Scientist: Here are the two sequences, starting with the target, a DUF4238 domain-containing protein from Micrococcus.
Target: MPKRYLKLFANQDGRLRGMRRNGPTFITSTVNAAVETDFYTVTDAHAQQLDVVETTLASWESQLFPGLEAILGGEWPPEEHTRERAALWMALQHLRTRTMRELSRNIGTTIVEQELDQASRAARVASLVRQHPEASGEEVSMLVDETFDGVAENLRDYTVSASFHAEGIDRYVHVVADEFLRRRWVLMRLQRKALITSDNPVALHRDAPVSFGVRTAVGITFPISRRLGLFLRDGPGQDQVLPGTTRAANAFNRGTIATAHSSVYWHPADDALTGVVPLQSP
Starting binder, a 90-residue minibinder: MSEEDKEKLREFLLALIDSLIEDFINGDPSGDFVRLFAFFFIEKMAQLFFDDEDEELRESVRRLERARERRMARRGYRSAERLLRRLRRR

Predicted complex (target, then binder):
Amino acid sequence: MPKRYLKLFANQDGRLRGMRRNGPTFITSTVNAAVETDFYTVTDAHAQQLDVVETTLASWESQLFPGLEAILGGEWPPEEHTRERAALWMALQHLRTRTMRELSRNIGTTIVEQELDQASRAARVASLVRQHPEASGEEVSMLVDETFDGVAENLRDYTVSASFHAEGIDRYVHVVADEFLRRRWVLMRLQRKALITSDNPVALHRDAPVSFGVRTAVGITFPISRRLGLFLRDGPGQDQVLPGTTRAANAFNRGTIATAHSSVYWHPADDALTGVVPLQSP
Amino acid sequence: MSEEDKEKLREFLLALIDSLIEDFINGDPSGDFVRLFAFFFIEKMAQLFFDDEDEELRESVRRLERARERRMARRGYRSAERLLRRLRRR
């Protein structure tokens, strides 16, 4: 996660309180938390290209962060350009998570394993029948199997890579951002209770298990800072400001904890976990 | 990657393209993220392993791009795309 964002939850010395899933609370720095929540390097055929992609994403995050700064500075309702920058920044944070990398790996594995067995076999059968009208059904089947076993093996290592996930972000980050923009934005200002953040700070709230996506979420929450929460409501309407109650902050923080991959972070002076169930073993 | 494996990959991509075009036309909106991921997969594999002289593959990718563009227009995914294009130019 970006150090600039983590600083919004830190004290003046740059320190955070944290908690790992099933772990005790600890003190850390914004620098250490940024490293801990960053993409880890995974060796693949394109390791040098991964470094270029991470530099590009960091540059975009830096150019977009002024959208959050304007909201933090009191711009409400946000101007169109502020709203777009903030939405695209949040979309980058949603996609640059270990959770999304794991999902991307599962989709890539599904494409390789299942589509090879179904649609691609049918197309290959049709092609081989045209090229070799004399071939038996058994001969065609054997040639189909040889074709796709080799392809699946060669593609599997690439599609599970961090490089593949990171390179794909620029293809679909705008779809995620536009799903945020089509929603109504509710800003919560907090006086007493504070917000926590996590290594997966964009929380998708759902009524039931459905296909993945920001589109099907009944609500989306994002902690802008320890005192400022964003709630994206489904449906059209005007952007709103609502006073943040302790009850609302606790509900917000429960969503952040439930969505966290491995760790949560908050300001060391805040009593953010009171009335909120801590991270537990599954 | 061997030339034999590249030919196998090529046939896989052509079949996947045809399936994905149909899915962009007729598929449920809840699957649009997975479709865009699959489009990126195809585009990336075509770019990494094949050159611009493969006219059949290139035309198939263009058909897929047109199907994706029509789908995204029907769904209204435009505002953040304009901002993202400006970021890419810098």
Where on the target does the binder sit?

Colleague: On a helical surface. Its middle is greasy, with the target's Ile107, Ile111, Phe164 and Tyr172 facing helix 2 of the binder. On one side, target residues Val151, Asn154 and Leu155 meet binder helix 1. On the other, target residues Trp60, Leu64, Leu88 and His174 meet binder helix 4. Charged target residues lie around these patches, among them Arg124, Glu167, Arg171 and Arg215. Structures and outcomes here are all computed: each result is a forecast of how binding shifts, and nothing has been measured.

Scientist: Trial 1 makes two changes to the binder, L9Q in helix 1 and E81A in helix 4. What do the old residues do?

Colleague: Leu9 packs against the target's Val151 and Leu155, and Glu81 rests on its His174. With both changes, the modelled interface deteriorates, so the working design stays as it is. The model gives no reliable placement for the new side chains. One plausible reason is that glutamine brings a polar group to a greasy spot, though the two changes can't be separated.

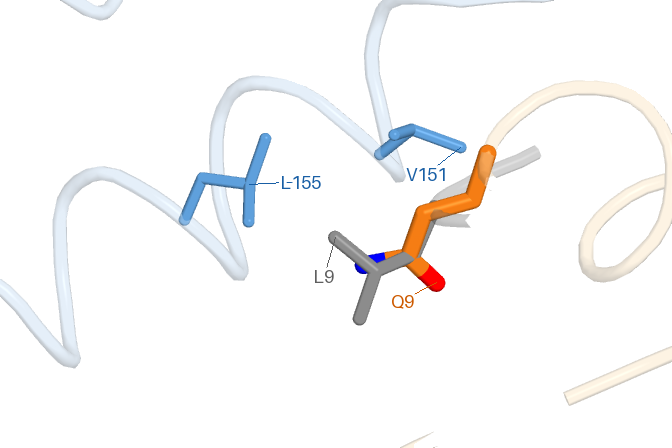
Close-up of L9Q, with the old side chain in gray, the new one in orange and the target's Val151 and Leu155 in blue. In every panel, a dashed line is a polar contact in that particular model; the description keeps to bonds found in a majority of the models.

Scientist: Trial 2 puts tyrosine at two binder positions, F41Y in helix 2 and L83Y in helix 4. What is at stake there?

Colleague: Phe41 packs on target residues Ile111, Thr159 and Phe164. Leu83 sits among the target's Leu64, Glu84, Arg85 and Leu88. The pair is a poorer predicted binder, and neither change is kept. The new contacts can't be read with confidence. Perhaps the added hydroxyls suit these largely nonpolar surroundings badly.

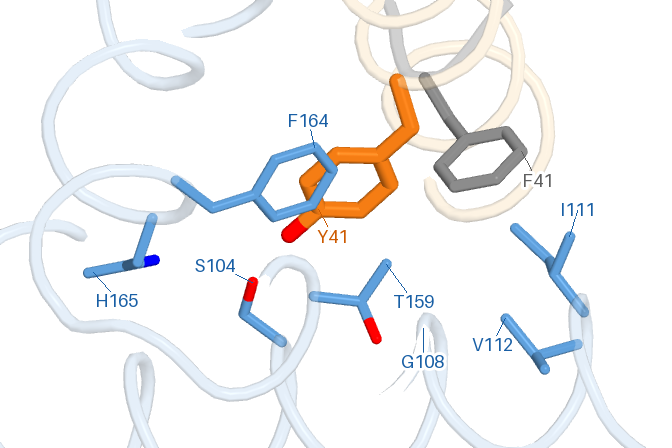
Close-up of F41Y, with the variant laid onto the earlier design's pose near the target's Ile111, Thr159 and Phe164.

Scientist: Trial 3 shortens two helix 2 residues, F33L and F37L. What do the phenylalanines hold?

Colleague: The middle of the site. Phe33 touches the target's Leu95, Met100, Ile107 and Tyr172, while Phe37 reaches Ser104, Ile107, Gly108, Ile111, Phe164 and Tyr172. Predicted affinity is lower with the two leucines, and the working design is unchanged. Their contacts aren't resolved, but leucine is smaller than phenylalanine and probably fills this greasy region less well.

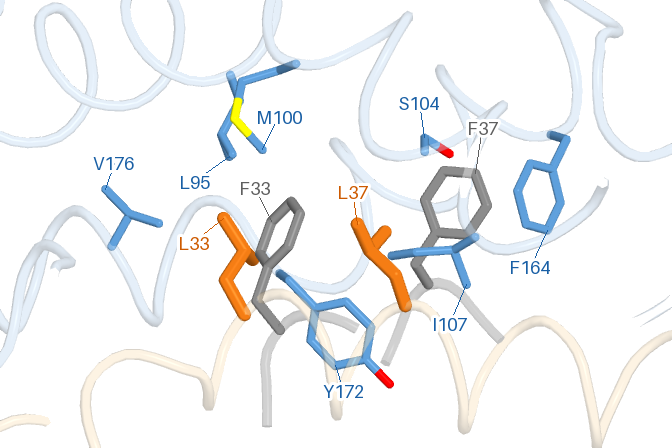
Close-up of F33L and F37L beside the target's Leu95, Met100, Ile107, Phe164 and Tyr172.

Scientist: Trial 4 has F37L again, this time with S79Y at the start of helix 4. Does Ser79 do much?

Colleague: Very little: it only grazes the target's Glu84, Asp178 and Leu181. Phe37 has the broad contacts just described. This combination is predicted to be harmful too, and it is dropped. Again the new side chains have no dependable placement. The lost bulk at position 37 is a reasonable suspect, since F37L is common to both trials, but neither tests it alone.

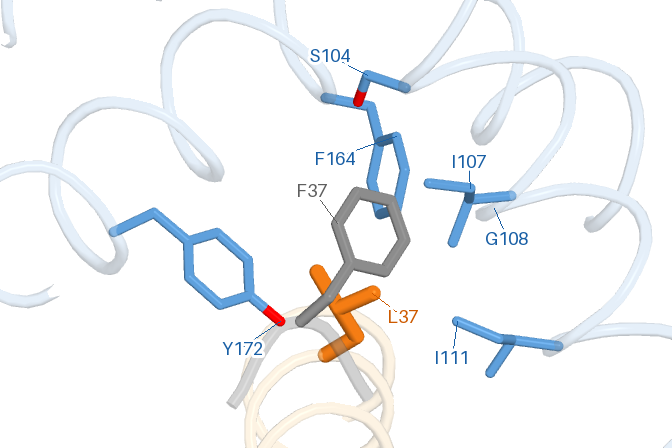
Close-up of F37L with the target's Ser104, Ile107, Ile111, Phe164 and Tyr172.

Scientist: Trial 5 returns to the same two phenylalanines with F33R and F37V. What happens with a charge at one and a small side chain at the other?

Colleague: The old contacts are those of trial 3, centred on the target's Ile107 and Tyr172. Predicted binding is strongly reduced, and both phenylalanines stay. No trustworthy new contacts emerge. Arginine's charge is likely to be costly beside Leu95, Met100 and Ile107, and valine offers less bulk than phenylalanine. How much each contributes is unknown.

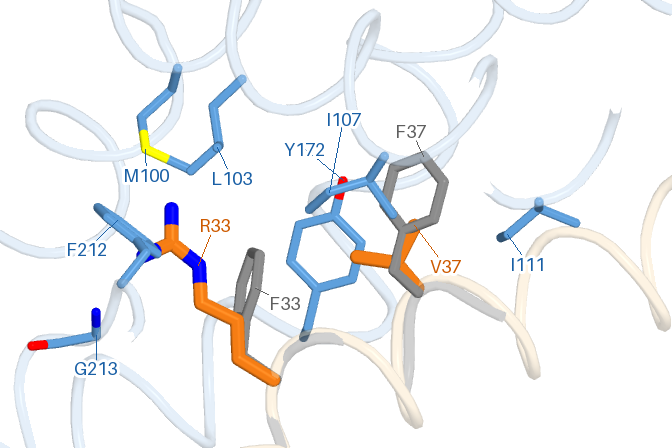
Close-up of F33R and F37V, with the variant laid onto the earlier design's pose near the target's Met100, Ile107, Ile111 and Tyr172.

Scientist: Trial 6 moves to helix 1 of the binder, with D5Q and K8L. What are Asp5 and Lys8 doing?

Colleague: Asp5 hydrogen-bonds to the target's Asn154. Lys8 makes only slight contact with Glu146, Thr147 and Val151. Here the modelled interface improves, and both changes enter the working design. Gln5 now packs on Thr147 and Val151, and Leu8 on Arg124, Thr147, Phe148 and Val151. The likely gain is a nonpolar side chain meeting Phe148 and Val151, though the trial doesn't isolate it from D5Q.

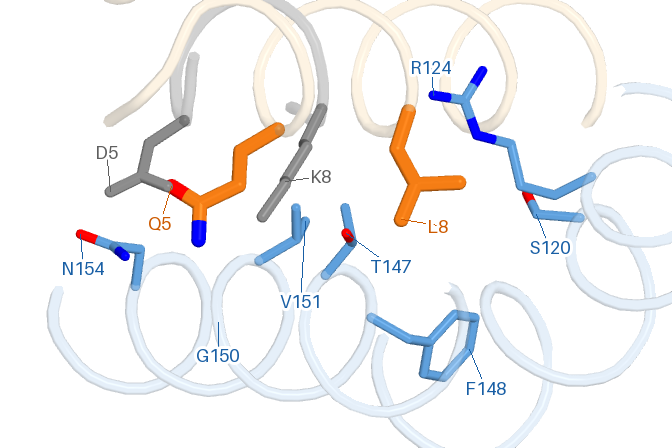
Close-up of D5Q and K8L around the target's Arg124, Thr147, Phe148, Val151 and Asn154.

Scientist: Trial 7 adds charge at both ends of helix 2: P29E and L48R. What do the old residues touch?

Colleague: Pro29 lies near the target's Arg215 with hardly any contact, and Leu48 packs on its Tyr158. Together the changes make a better predicted binder, so both are carried forward. Glu29 forms a salt bridge with Arg215, while Arg48 keeps the contact with Tyr158. The new pairing of opposite charges is the likelier source of the gain, but that is an inference.

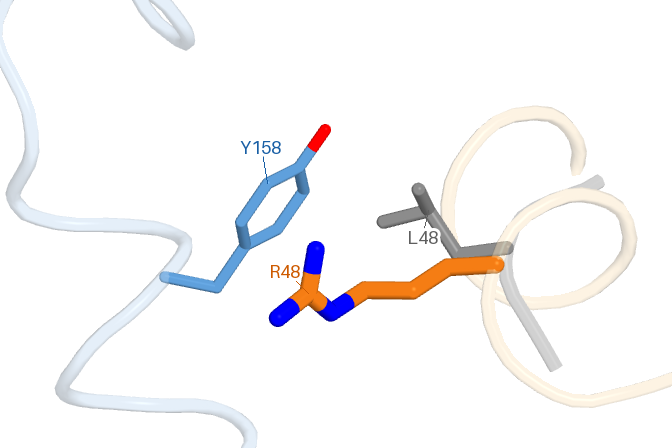
Close-up of L48R beside the target's Tyr158.

Scientist: Trial 8 is back in helix 1, with E4K and Q5F. What do Glu4 and the new Gln5 contribute?

Colleague: Glu4 lightly touches the target's Arg124, Leu128 and Thr147. Gln5 packs on Gly150 and Val151. Predicted affinity is much lower, and the working design keeps both residues. The variant's contacts can't be trusted, but lysine would put a positive charge near Arg124, where repulsion is plausible. Q5F may also matter.

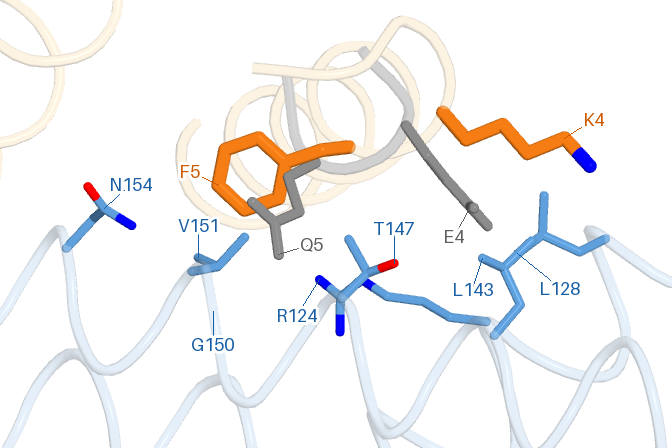
Close-up of E4K and Q5F with the target's Arg124, Leu128, Thr147, Gly150 and Val151.

Scientist: Trial 9 places valine at two positions, E4V and F40V. Phe40 is in helix 2; what does it meet?

Colleague: It packs on the target's Phe164, Glu167, Gly168 and Arg171, while Glu4 has the light contacts just mentioned. Predicted binding is essentially unchanged, so neither change is adopted. Val40 keeps Phe164, Glu167 and Arg171, and Val4 still grazes Arg124 and Thr147. With most contacts retained at position 40, a flat result is understandable. It also suggests that neutral valine at position 4 is tolerated, at least in this pairing.

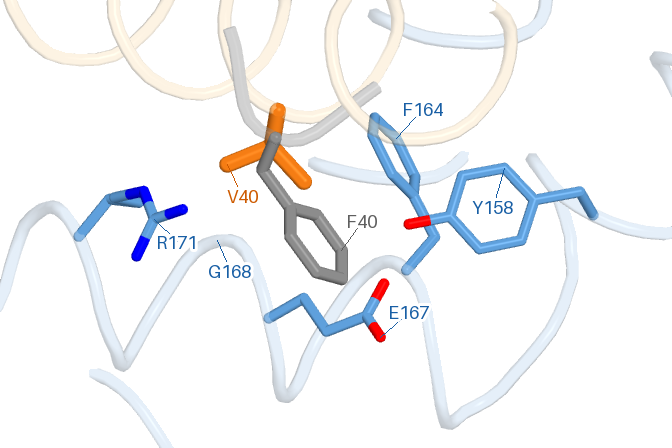
Close-up of F40V among the target's Phe164, Glu167, Gly168 and Arg171.

Scientist: Trial 10 enlarges position 33 with F33W and reshapes helix 4 with L87I. What is there beforehand?

Colleague: In the working design, Phe33 packs on the target's Leu95, Met100 and Tyr172. Leu87 packs on Trp60, Gln63 and Leu64, and its backbone hydrogen-bonds to Trp60. The variant is a poorer predicted binder and is set aside. Yet Trp33 keeps its old contacts and adds Val176 and Phe212, and Ile87 keeps its packing but loses the backbone bond. These contacts don't clearly explain the drop.

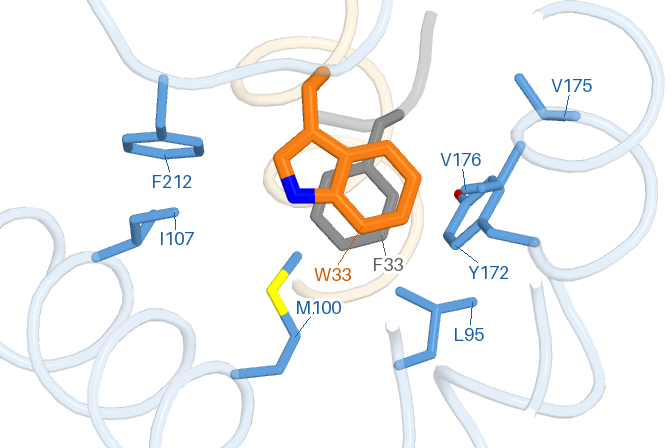
Close-up of F33W with the target's Leu95, Met100, Tyr172, Val176 and Phe212.

Scientist: Trial 11 enlarges two alanines: A15F in helix 1 and A80L in helix 4. Do they touch the target?

Colleague: Ala15 has no lasting contact, and Ala80 packs on the target's His174. The modelled interface deteriorates badly, so both alanines remain. Phe15 still finds no partner on the target. Leu80 moves from His174 to Leu88 and Val173, while Met1 and Gln5 of the binder lose contacts with Asn154, Gly150 and Val151. The added bulk may disturb the fit, but the contacts don't show which change is responsible.

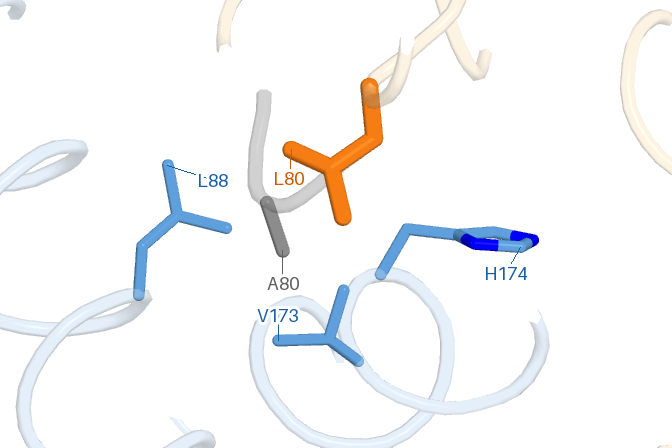
Close-up of A80L, with the old binder laid onto the new pose near the target's Leu88, Val173 and His174.

Scientist: Trial 12 combines E11V in helix 1 with A38W in helix 2. What are the starting contacts?

Colleague: Glu11 forms a salt bridge with the target's Arg124, and Ala38 just brushes Ile111. The two changes are predicted to be harmful, and the working design stands. Val11 packs on Ala123 instead, while Trp38 gains Ile111 and Glu115. The lost charge pairing may outweigh the tryptophan's extra contacts.

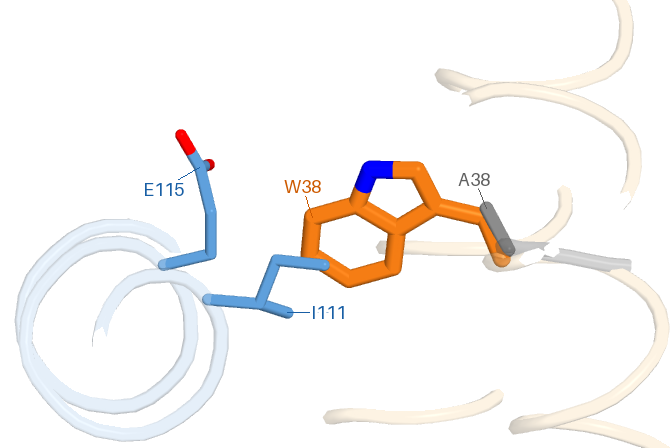
Close-up of A38W beside the target's Ile111 and Glu115.

Scientist: Trial 13 tries E11I, along with R90N near the binder's end. What does Arg90 do?

Colleague: It hydrogen-bonds to the target's Gln63 and packs on it; Glu11 still has its salt bridge with Arg124. Predicted binding is reduced, and neither change is kept. Ile11 packs on Ala123 and Arg124 but can't replace the charge. Asn90 keeps the hydrogen bond and loses the packing. Losing the salt bridge is again a plausible cause, not an isolated one.

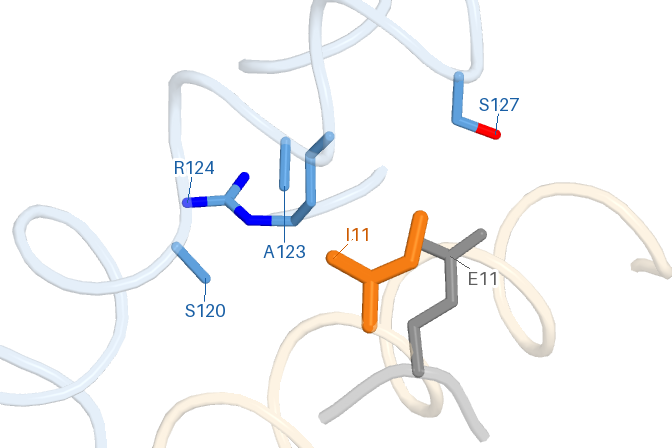
Close-up of E11I with the target's Ala123 and Arg124.

Scientist: Trial 14 pairs F40H in helix 2 with Y77M in the loop before helix 4. What do they replace?

Colleague: Phe40 packs on the target's Phe164, Glu167, Gly168 and Arg171, and Tyr77 on Val175 and Asp178. Together the changes are predicted to be very helpful, and both join the working design. His40 keeps all the packing and adds hydrogen bonds to Arg171 and to the backbone of Phe164 and Gly168. Met77 packs on Asp178, Leu181 and Arg182. Histidine is both aromatic and polar, which probably suits this mixed surface, though Y77M may share the credit.

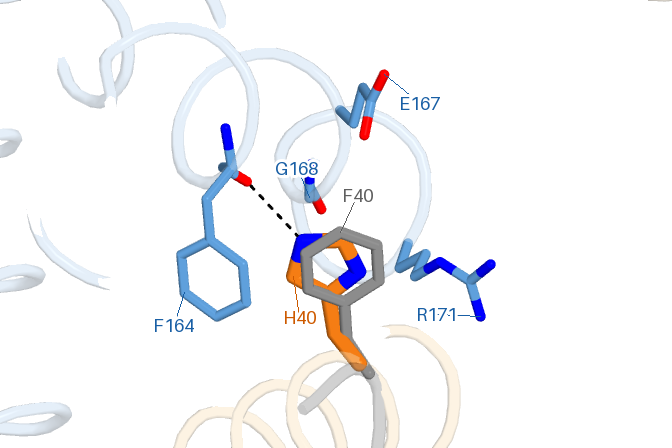
Close-up of F40H with the target's Phe164, Glu167, Gly168 and Arg171.

Scientist: Trial 15 has M45F in helix 2 and L84I in helix 4. What do those residues hold?

Colleague: Met45 packs on the target's Leu155 and Tyr158, and Leu84 on Trp60 and Val173. Predicted affinity falls sharply, so the working design keeps both. Phe45 loses Tyr158, while Ile84 retains both partners. Met1 and Gln5 also lose contacts in helix 1's neighbourhood, as in trial 11. The contacts leave the size of the drop only partly explained.

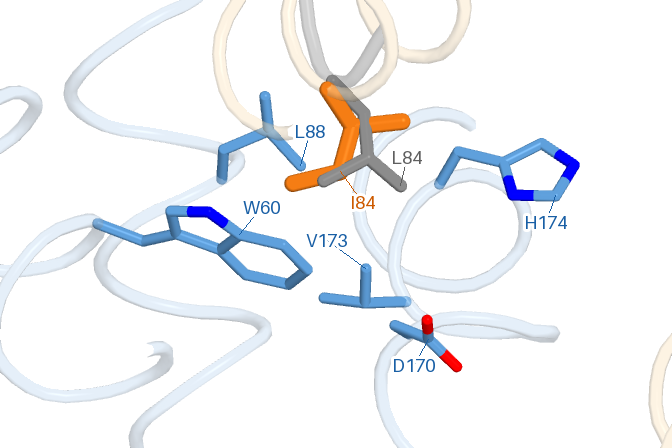
Close-up of L84I with the target's Trp60, Asp170, Val173 and His174.

Scientist: Which design is best overall, then?

Colleague: The one from trial 14, a far better predicted binder than the start. It carries D5Q, K8L, P29E, L48R, F40H and Y77M.
Final binder: MSEEQKELLREFLLALIDSLIEDFINGDESGDFVRLFAFHFIEKMAQRFFDDEDEELRESVRRLERARERRMARRGMRSAERLLRRLRRR

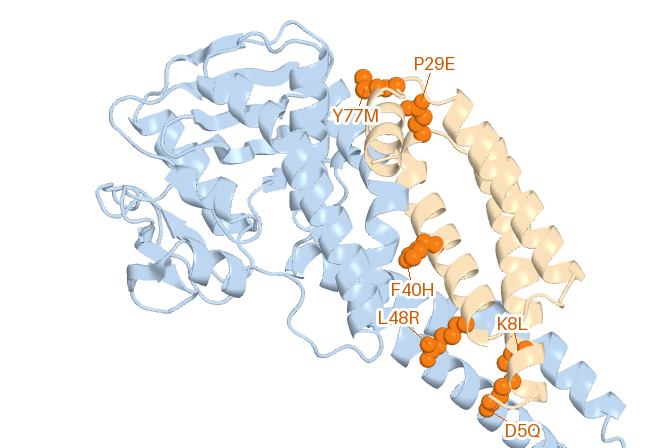
The whole final complex, with the target in pale blue, the binder in pale orange and the side chains that differ from the start as orange spheres.

Scientist: What does this target want from a binder?

Colleague: The predictions favor phenylalanine at binder positions 33 and 37, against the target's greasy centre. Leucine or arginine at 33, and leucine or valine at 37, all appear in poorer variants; so does tryptophan at 33, so more bulk isn't automatically better. Phe41, Leu9 and Leu83 also look worth keeping nonpolar, though each was tested only alongside another change.

Near the target's Phe148 and Val151, leucine at position 8 looks suitable. Position 40 favors a side chain that both packs and hydrogen-bonds: histidine appears in the largest gain, while valine is merely harmless in its pairing.

At the edges, match charges. Glu29 faces the target's Arg215, and Glu43 faces Arg171. Acidic residues at positions 4 and 11 suit the area around Arg124; avoid lysine at 4, and be wary of losing the charge at 11. Finally, take care when adding bulk at 15, 38, 45 or 80: each such change sits in a poorer predicted pair, even where it gains contacts.